# Designing a minibinder for a DUF4258 protein

The target is a DUF4258 domain-containing protein from Actinomycetes.

Target sequence: MWHHLCYGFEVKIVRTTHFQQEQAADEITESEIALAWMRPELERESQDHPGAVVRTATVPDGSRVTVVGRSSSETLIFITTWRH

Starting binder: QEEILSKEELIEEVRKEIEKAEDGEGEVSAPFSRIEIEGDEDTGTMRSKVSSDVSKKTLLKYLLDLLEKASDSNILAILLISQKALNAIKKENQ

A model of the two together, with the target as the first chain:
């Protein structure tokens, strides 16, 4: 007899070409994006991107990083980002 | 209510859950246990999937290894999938 724990978890992360360009330009690390998205200090609805939220956090070097993303149950689309 | 955790917080919570977890009676290492992380830098798409026929403890140990070995290139996917898995495991323990 087999004991089964059937866990099916899926997360699709889409970083648009624009997001990737902005991330590279401001030298924003994946860890900084994760911090801003997962532990934001500020959050508001995006005025420019329907259904998206704007999230901002202070990262370990003391700067502030903002990430704009649209989330559904299994998909997270990162639209733009910048360092303040 | 679900809690969003940093990398260090996730590692600590996973360790706590490993200490709580009981091995199943007669459990064997599953012949099939996978975590798939796929990425496409050209499209910027990253997909993480965990499916498994293993014990909670084995899954938690695998998540811990992923978290501890995470690089900057895959940390975001690992954090998100680990958080989902941890939440599901905690929900079952209630």
């Amino acid at each position: 007899m087999w004991h089964h724990l059937c866990y099916g978890f899926e997360v699709k992360i889409v970083r648009t070409t624009h997001f990737q360009q902005e991330q590279a330009a401001d030298e924003i690390t994946e860890s900084e994006i994760a911090l801003a998205w997962m532990r934001p200090e500020l959050e508001r609805e995006s005025q420019d991107h329907p259904g998206a939220v704007v999230r901002t956090a202070t990262v370990p070097d003391g700067s502030r990083v903002t990430v704009v993303g649209r989330s559904s149950s299994e998909t997270l689309i990162f639209i733009t980002t910048w360092r303040h | 209510q679900e809690e969003i955790l940093s990398k260090e917080e996730l590692i600590e919570e996973v360790r706590k859950e490993i200490e709580k977890a009981e091995d199943g009676e007669g459990e064997v290492s599953a012949p099939f246990s996978r975590i798939e992380i796929e990425g496409d830098e050209d499209t910027g798409t990253m997909r993480s999937k965990v499916s498994s026929d293993v014990s909670k403890k084995t899954l938690l140990k695998y998540l811990l290894d992923l978290l501890e070995k995470a690089s900057d290139s895959n940390i975001l996917a690992i954090l998100l999938i680990s958080q989902k898995a941890l939440n599901a495991i905690k929900k079952e323990n209630q």

Nothing here has been measured in a laboratory: all structures and effects on binding are computed predictions.

## 1. G44E/D72E

Which way does affinity for the target move with G44E/D72E?

Prediction: Upward, and this variant becomes the parent, the design on which further changes are made. The starting binder has no reliable placement on the target. Now Glu44, in the binder's second strand, forms a backbone hydrogen bond and a salt bridge with target Arg15. Binder loop residue Glu72 hydrogen-bonds to the backbone of target Glu30 and Ser31 at the start of a helix, where negative charge is generally welcome. Either change could be responsible.

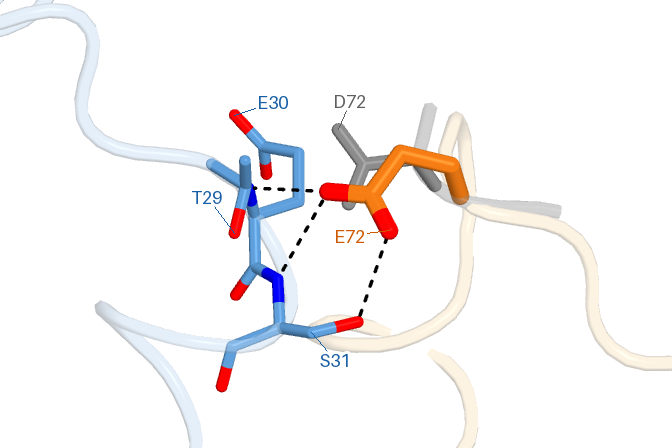
D72E, with the old side chain in gray, the new one in orange and target Thr29, Glu30 and Ser31 in blue. Only one of the repeated predictions is pictured each time, with dashes for its possible hydrogen bonds; the text goes by what most predictions agree on, which may be fewer bonds.

## 2. S48L

Does S48L raise binding?

Prediction: It does, greatly, and the variant becomes the parent. In the binder's second strand, Ser48 pairs with the backbone of target Val11, whereas Leu48 pairs with target Phe9 and rests against it. The pose shifts: binder Glu44 now pairs with target Ile13, and binder Glu41 and Asp42 release target Thr17. Leucine's hydrophobic contact with phenylalanine probably favors this two-residue slide in strand pairing.

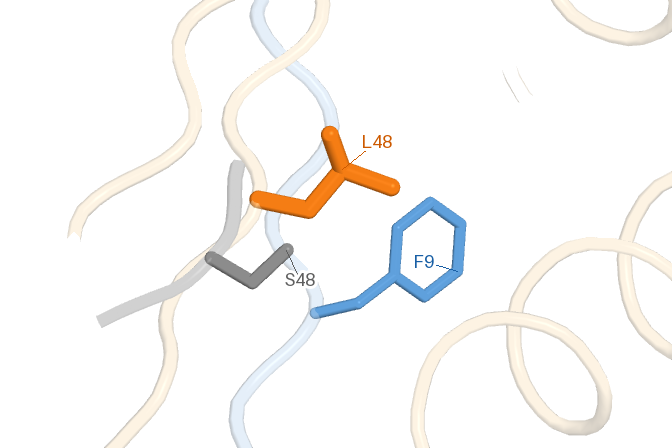
S48L beside target Phe9, with the old binder laid onto the new pose.

## 3. L59Q

Is L59Q a gain or a loss for binding?

Prediction: Seemingly a loss, so the parent stays. Leu59, in the binder's second helix, has no consistent target contact, and glutamine only grazes target Tyr7. Elsewhere, binder Asp42 gains hydrogen bonds, but binder Glu44 and Leu80 lose their packing against target Ile13. Replacing a hydrophobic side chain with a polar one may disturb the binder's own fold.

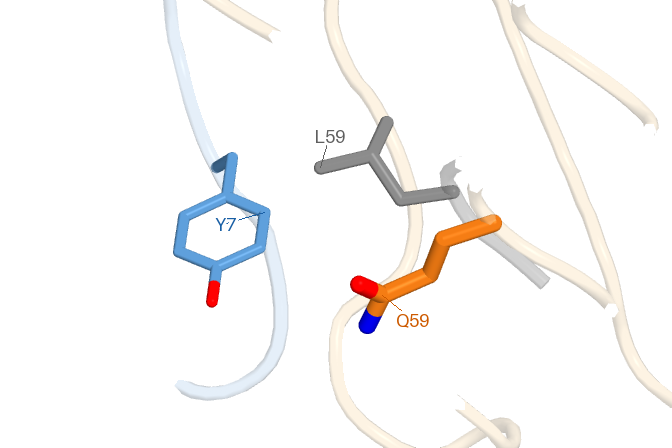
L59Q near target Tyr7.

## 4. E22P

Could E22P weaken the interaction with the target?

Prediction: Yes, it likely does, and the change is dropped. Neither residue at this position in the binder's first helix keeps contact with the target, yet binder Ser52 loses a hydrogen bond to the backbone of target Leu5. Proline lacks the amide hydrogen used in helical bonding, so the harm may arise through the binder's shape.

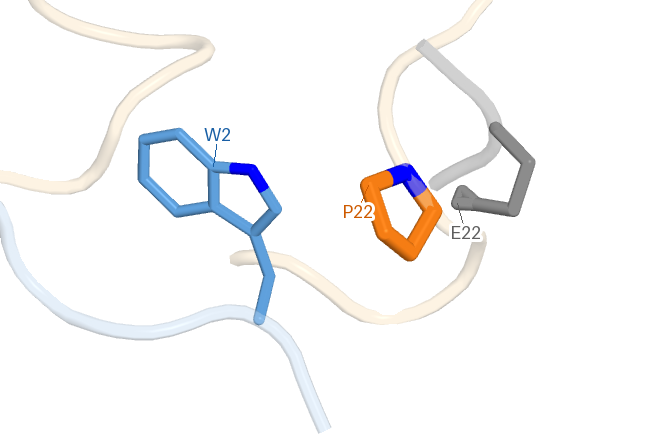
E22P, shown with target Trp2.

## 5. S52D/L59Q

In which direction does S52D/L59Q move affinity?

Prediction: Downward, so neither change is kept. Binder loop residue Ser52 hydrogen-bonds to the backbone of target His4 and Leu5, while Asp52 here retains only the packing against Leu5. Binder Gln59 gains a hydrogen bond to target Tyr7, but binder Glu44 again loses its packing with target Ile13. Since L59Q is unfavorable alone, the aspartate cannot be judged from this pair.

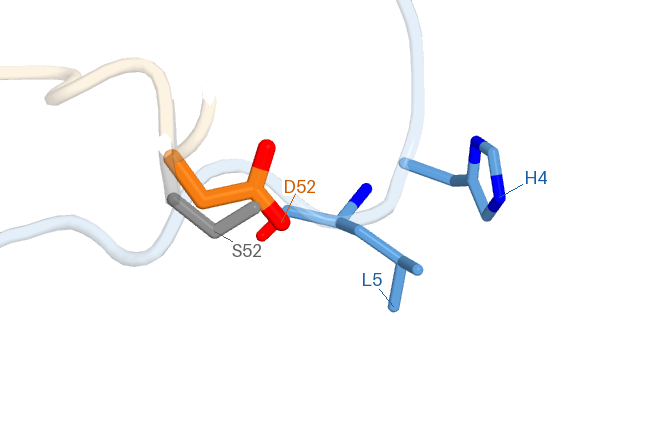
S52D beside target His4 and Leu5.

## 6. L48Y/E72I

Does L48Y/E72I strengthen binding?

Prediction: It doesn't; it lowers it sharply, and the parent stands. The variant has no dependable pose, so its contacts cannot be read. Isoleucine cannot reproduce binder Glu72's side-chain hydrogen bonds to target Glu30 and Ser31, and tyrosine may fit against target Phe9 less well than binder Leu48 does. The two effects cannot be separated.

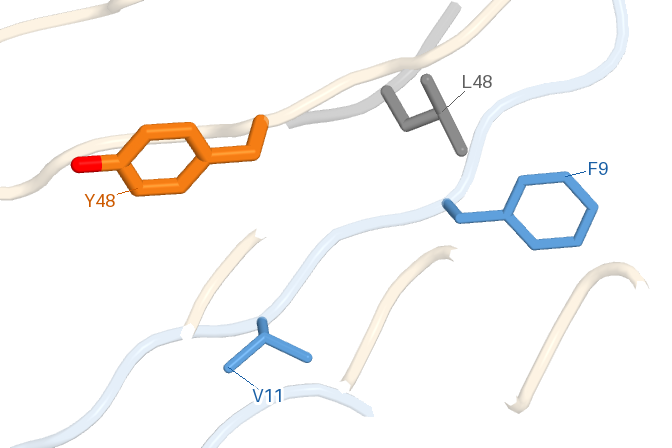
L48Y near target Phe9 and Val11, with the variant laid onto the parent's pose.

## 7. E72S/L76H

Would you call E72S/L76H a gain or a loss for binding?

Prediction: Apparently a loss, and the pair is set aside. Binder Ser72 still hydrogen-bonds to target Ser31 but lacks glutamate's bonds to the target backbone. In the binder's third helix, His76 keeps leucine's contacts with target Ile13, Ala34 and Phe78 and adds target Trp37 and Leu76. Touching more residues need not help, as a polar ring may be poorly suited to this hydrophobic patch.

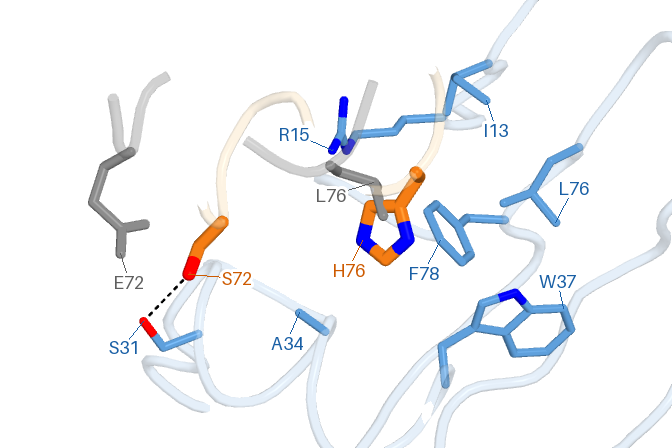
L76H and E72S among target Ile13, Arg15, Ser31, Ala34, Trp37, Leu76 and Phe78.

## 8. L48M/A77F

Could L48M/A77F weaken the interaction?

Prediction: Unlikely; it should stay similar, and the parent is retained. Binder Met48 preserves leucine's backbone pairing and packing with target Phe9. In the binder's third helix, Ala77 only brushes target Ile13, while Phe77 lies against both Val11 and Ile13. However, binder Leu76 loses its contact with target Phe78, as does binder Leu80 with target Ile13, so the added bulk may simply trade one contact for another.

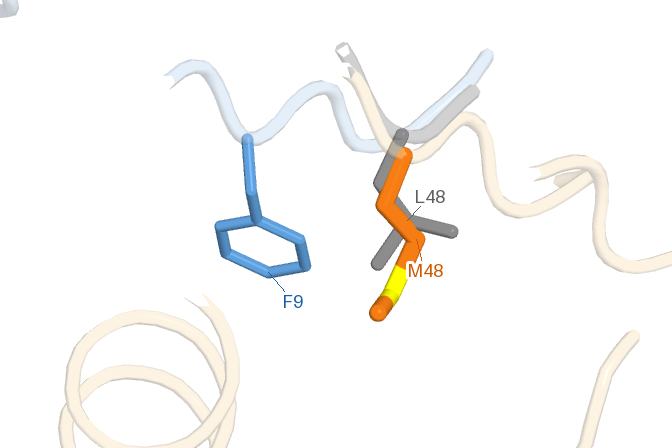
L48M beside target Phe9.

## 9. T45N/E72R

Where does affinity go with T45N/E72R?

Prediction: Steeply downward, so both changes are discarded. Binder strand residue Thr45 rests against target Glu10, whereas Asn45 only skims that residue and its neighbors. Binder Arg72 loses the hydrogen bonds to target Glu30 and Ser31. A positive charge is probably a poor match for the start of that helix, although the asparagine may contribute too.

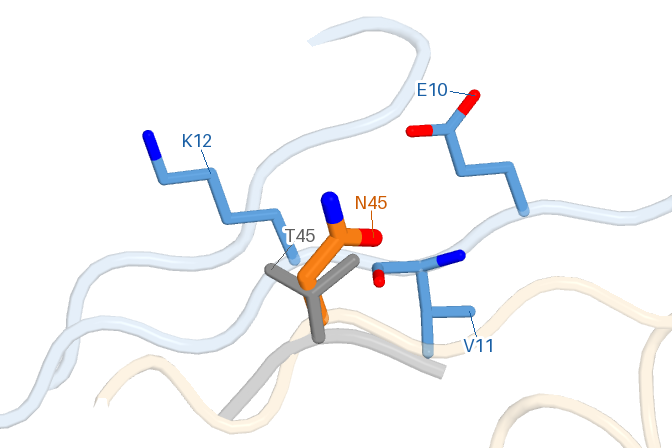
T45N near target Glu10, Val11 and Lys12.

## 10. K49S/E72D

Does K49S/E72D improve binding?

Prediction: It doesn't; binding falls a long way, and the parent stays. Binder strand position 49 has only glancing target contact with either lysine or serine. Binder Asp72 keeps the same kinds of contact with target Glu30 and Ser31 as glutamate, so the local contacts do not explain the drop. Farther away, binder Glu44 loses its packing with target Ile13, which suggests some resettling of the strand.

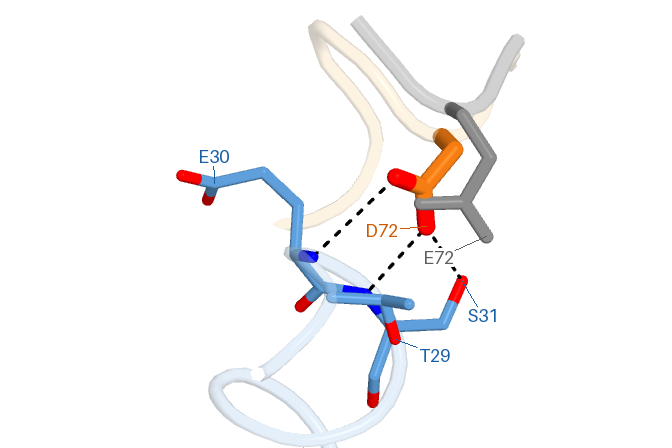
E72D beside target Thr29, Glu30 and Ser31.

## 11. S52D/A77P

In your view, is S52D/A77P a gain or a loss for binding?

Prediction: Seemingly a gain, and this variant becomes the parent. Binder Asp52 gives up serine's side-chain hydrogen bonds but keeps the backbone pairing with target Leu5 and nestles against target His4, Leu5 and Tyr7. Binder Pro77 sits against target Ile13, which alanine hardly reaches, and binder Gln83 gains a hydrogen bond to target Arg39. Closer packing at either site could explain the gain.

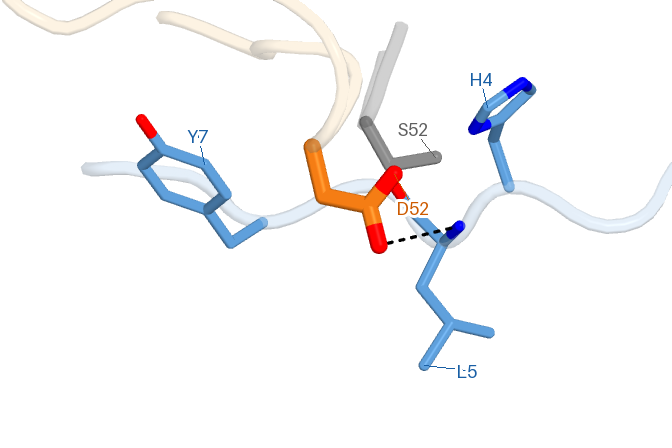
S52D with target His4, Leu5 and Tyr7.

## 12. L59Q

Could L59Q weaken this parent's interaction with the target?

Prediction: Yes, likely by a lot, so the binder keeps Leu59. Both side chains make only faint contact with target Tyr7. As in variant 3, binder Asp42 gains bonds to target Arg15 and Gln20 while binder Glu44 loses its packing with target Ile13. The bond from binder Gln83 to target Arg39 also goes. The recurring pattern suggests that leucine supports the interface indirectly.

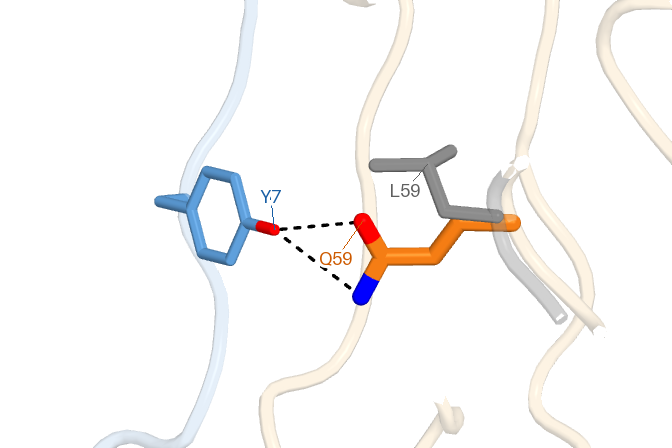
L59Q beside target Tyr7.

## 13. L5M

Which way does L5M move affinity?

Prediction: Nowhere; it stays about level, and the parent is unchanged. Leucine and methionine at this position in the binder's first helix both just reach target Leu35. Binder Gln83 loses its hydrogen bond to target Arg39 at no evident cost. A conservative swap seems tolerable at this edge of the interface.

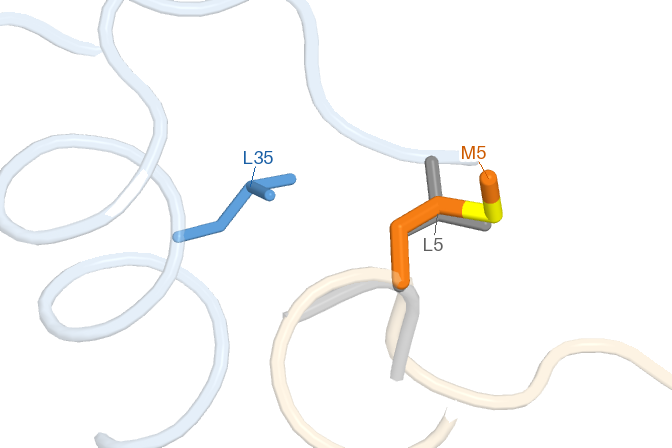
L5M near target Leu35.

## 14. M46F/K49M

Does M46F/K49M raise binding?

Prediction: It doesn't; it lowers it substantially, and neither change is carried forward. In the binder's second strand, Phe46 keeps the backbone bond to target Val11 and adds contact with target Ile13, while Met49 settles against target Gly8. Packing is lost between binder Glu44 and target Ile13, and between binder Ser6 and target Leu35. The ring may crowd its neighbors, though losing the lysine could also matter.

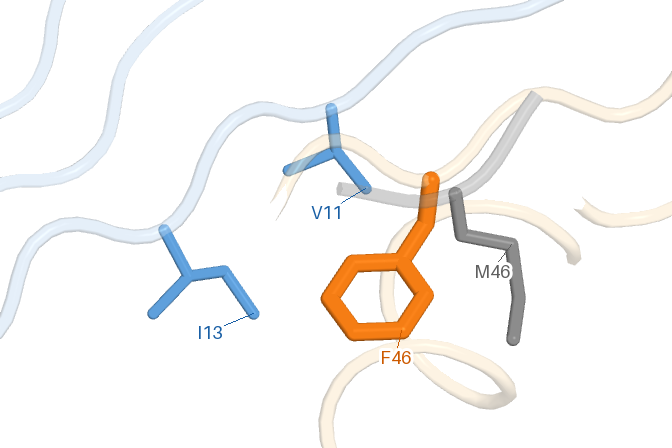
M46F beside target Val11 and Ile13.

## 15. E72R

Does E72R count as a gain or a loss for binding?

Prediction: Seemingly a large loss, so the binder keeps Glu72. Arginine makes none of glutamate's hydrogen bonds to target Glu30 and Ser31, and binder Thr45 also slips off target Glu10. Unlike variant 9, this one isolates the arginine, supporting the idea that the start of the target helix favors a hydrogen-bond acceptor over a positively charged donor.

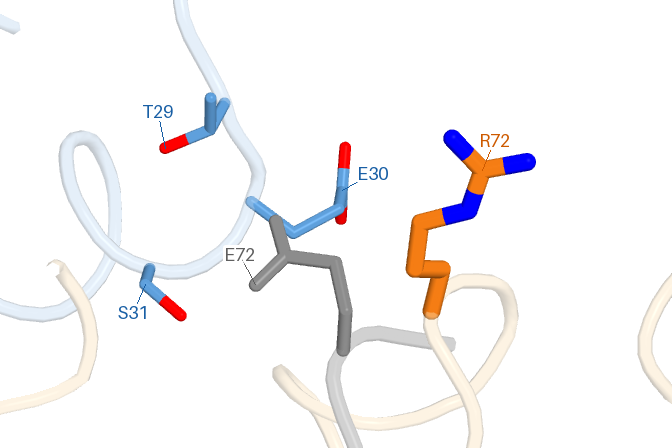
E72R near target Thr29, Glu30 and Ser31.

## 16. E72H

Could E72H loosen the binder's hold on the target?

Prediction: Yes, probably severely, and the parent stands. Binder His72 only grazes target Glu30 and Ser31, without glutamate's hydrogen bonds. Binder Ser6 and Leu79 also lose contact with target Leu35 and Met38, respectively. A mostly neutral ring seems unable to replace the carboxylate, with effects that spread along the target helix.

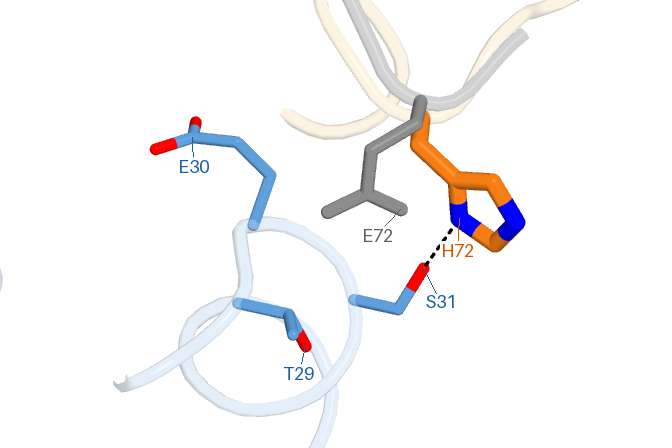
E72H near target Thr29, Glu30 and Ser31.

## 17. D23E/I75L

In which direction does affinity move with D23E/I75L?

Prediction: Downward, so the pair is not kept. Binder loop position 23 has no lasting target contact before or after. In the binder's third helix, Ile75 leans on target Glu30, whereas Leu75 leans on target Ser31, and binder Glu72 loses its bond to the Ser31 backbone. Leucine's different branching may disturb that bond, although an effect of D23E cannot be excluded.

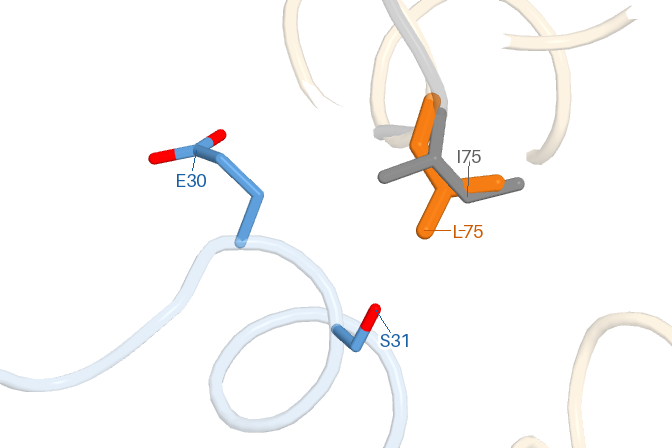
I75L beside target Glu30 and Ser31.

## The resulting design

The best design is variant 11, which carries G44E/S48L/S52D/D72E/A77P. It is predicted to bind far better than the starting binder, and its interface is modelled with confidence.

Final binder: QEEILSKEELIEEVRKEIEKAEDGEGEVSAPFSRIEIEGDEDTETMRLKVSDDVSKKTLLKYLLDLLEKASESNILPILLISQKALNAIKKENQ

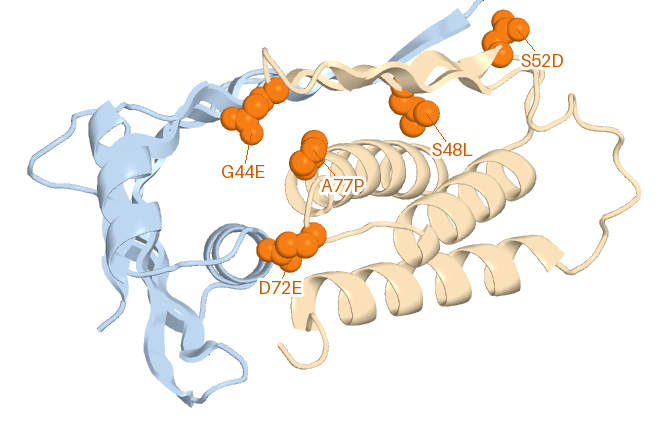
The final complex, with the target in pale blue, the binder in pale orange and side chains that differ from the start as orange spheres.

## What does this target want from a binder?

The predictions favor an extended backbone pairing, with binder Glu44, Met46, Leu48, Val50 and Asp52 bonded to target Ile13, Val11, Phe9, Tyr7 and Leu5, respectively. Leucine at binder position 48 is the clearest single gain, and methionine appears tolerable there. Complementary charges accompany the strand: binder Glu44 meets target Arg15, and binder Arg47 meets target Glu10.

They also favor a hydrophobic helix face, with binder Leu76, Pro77, Leu79, Leu80 and Ile81 covering target Phe9, Val11, Ile13, Ala34, Met38 and Phe78. At binder position 72, glutamate is preferred for capping the target helix at Glu30 and Ser31. Every variant replacing it fares worse, though only arginine and histidine are tested alone.

The predictions argue against those replacements, and against glutamine at binder position 59 or proline at 22, even though these two sites have little or no target contact. Histidine at binder position 76, leucine at 75 and aromatic rings at 46 or 48 are also suspect, but that evidence comes only from paired changes.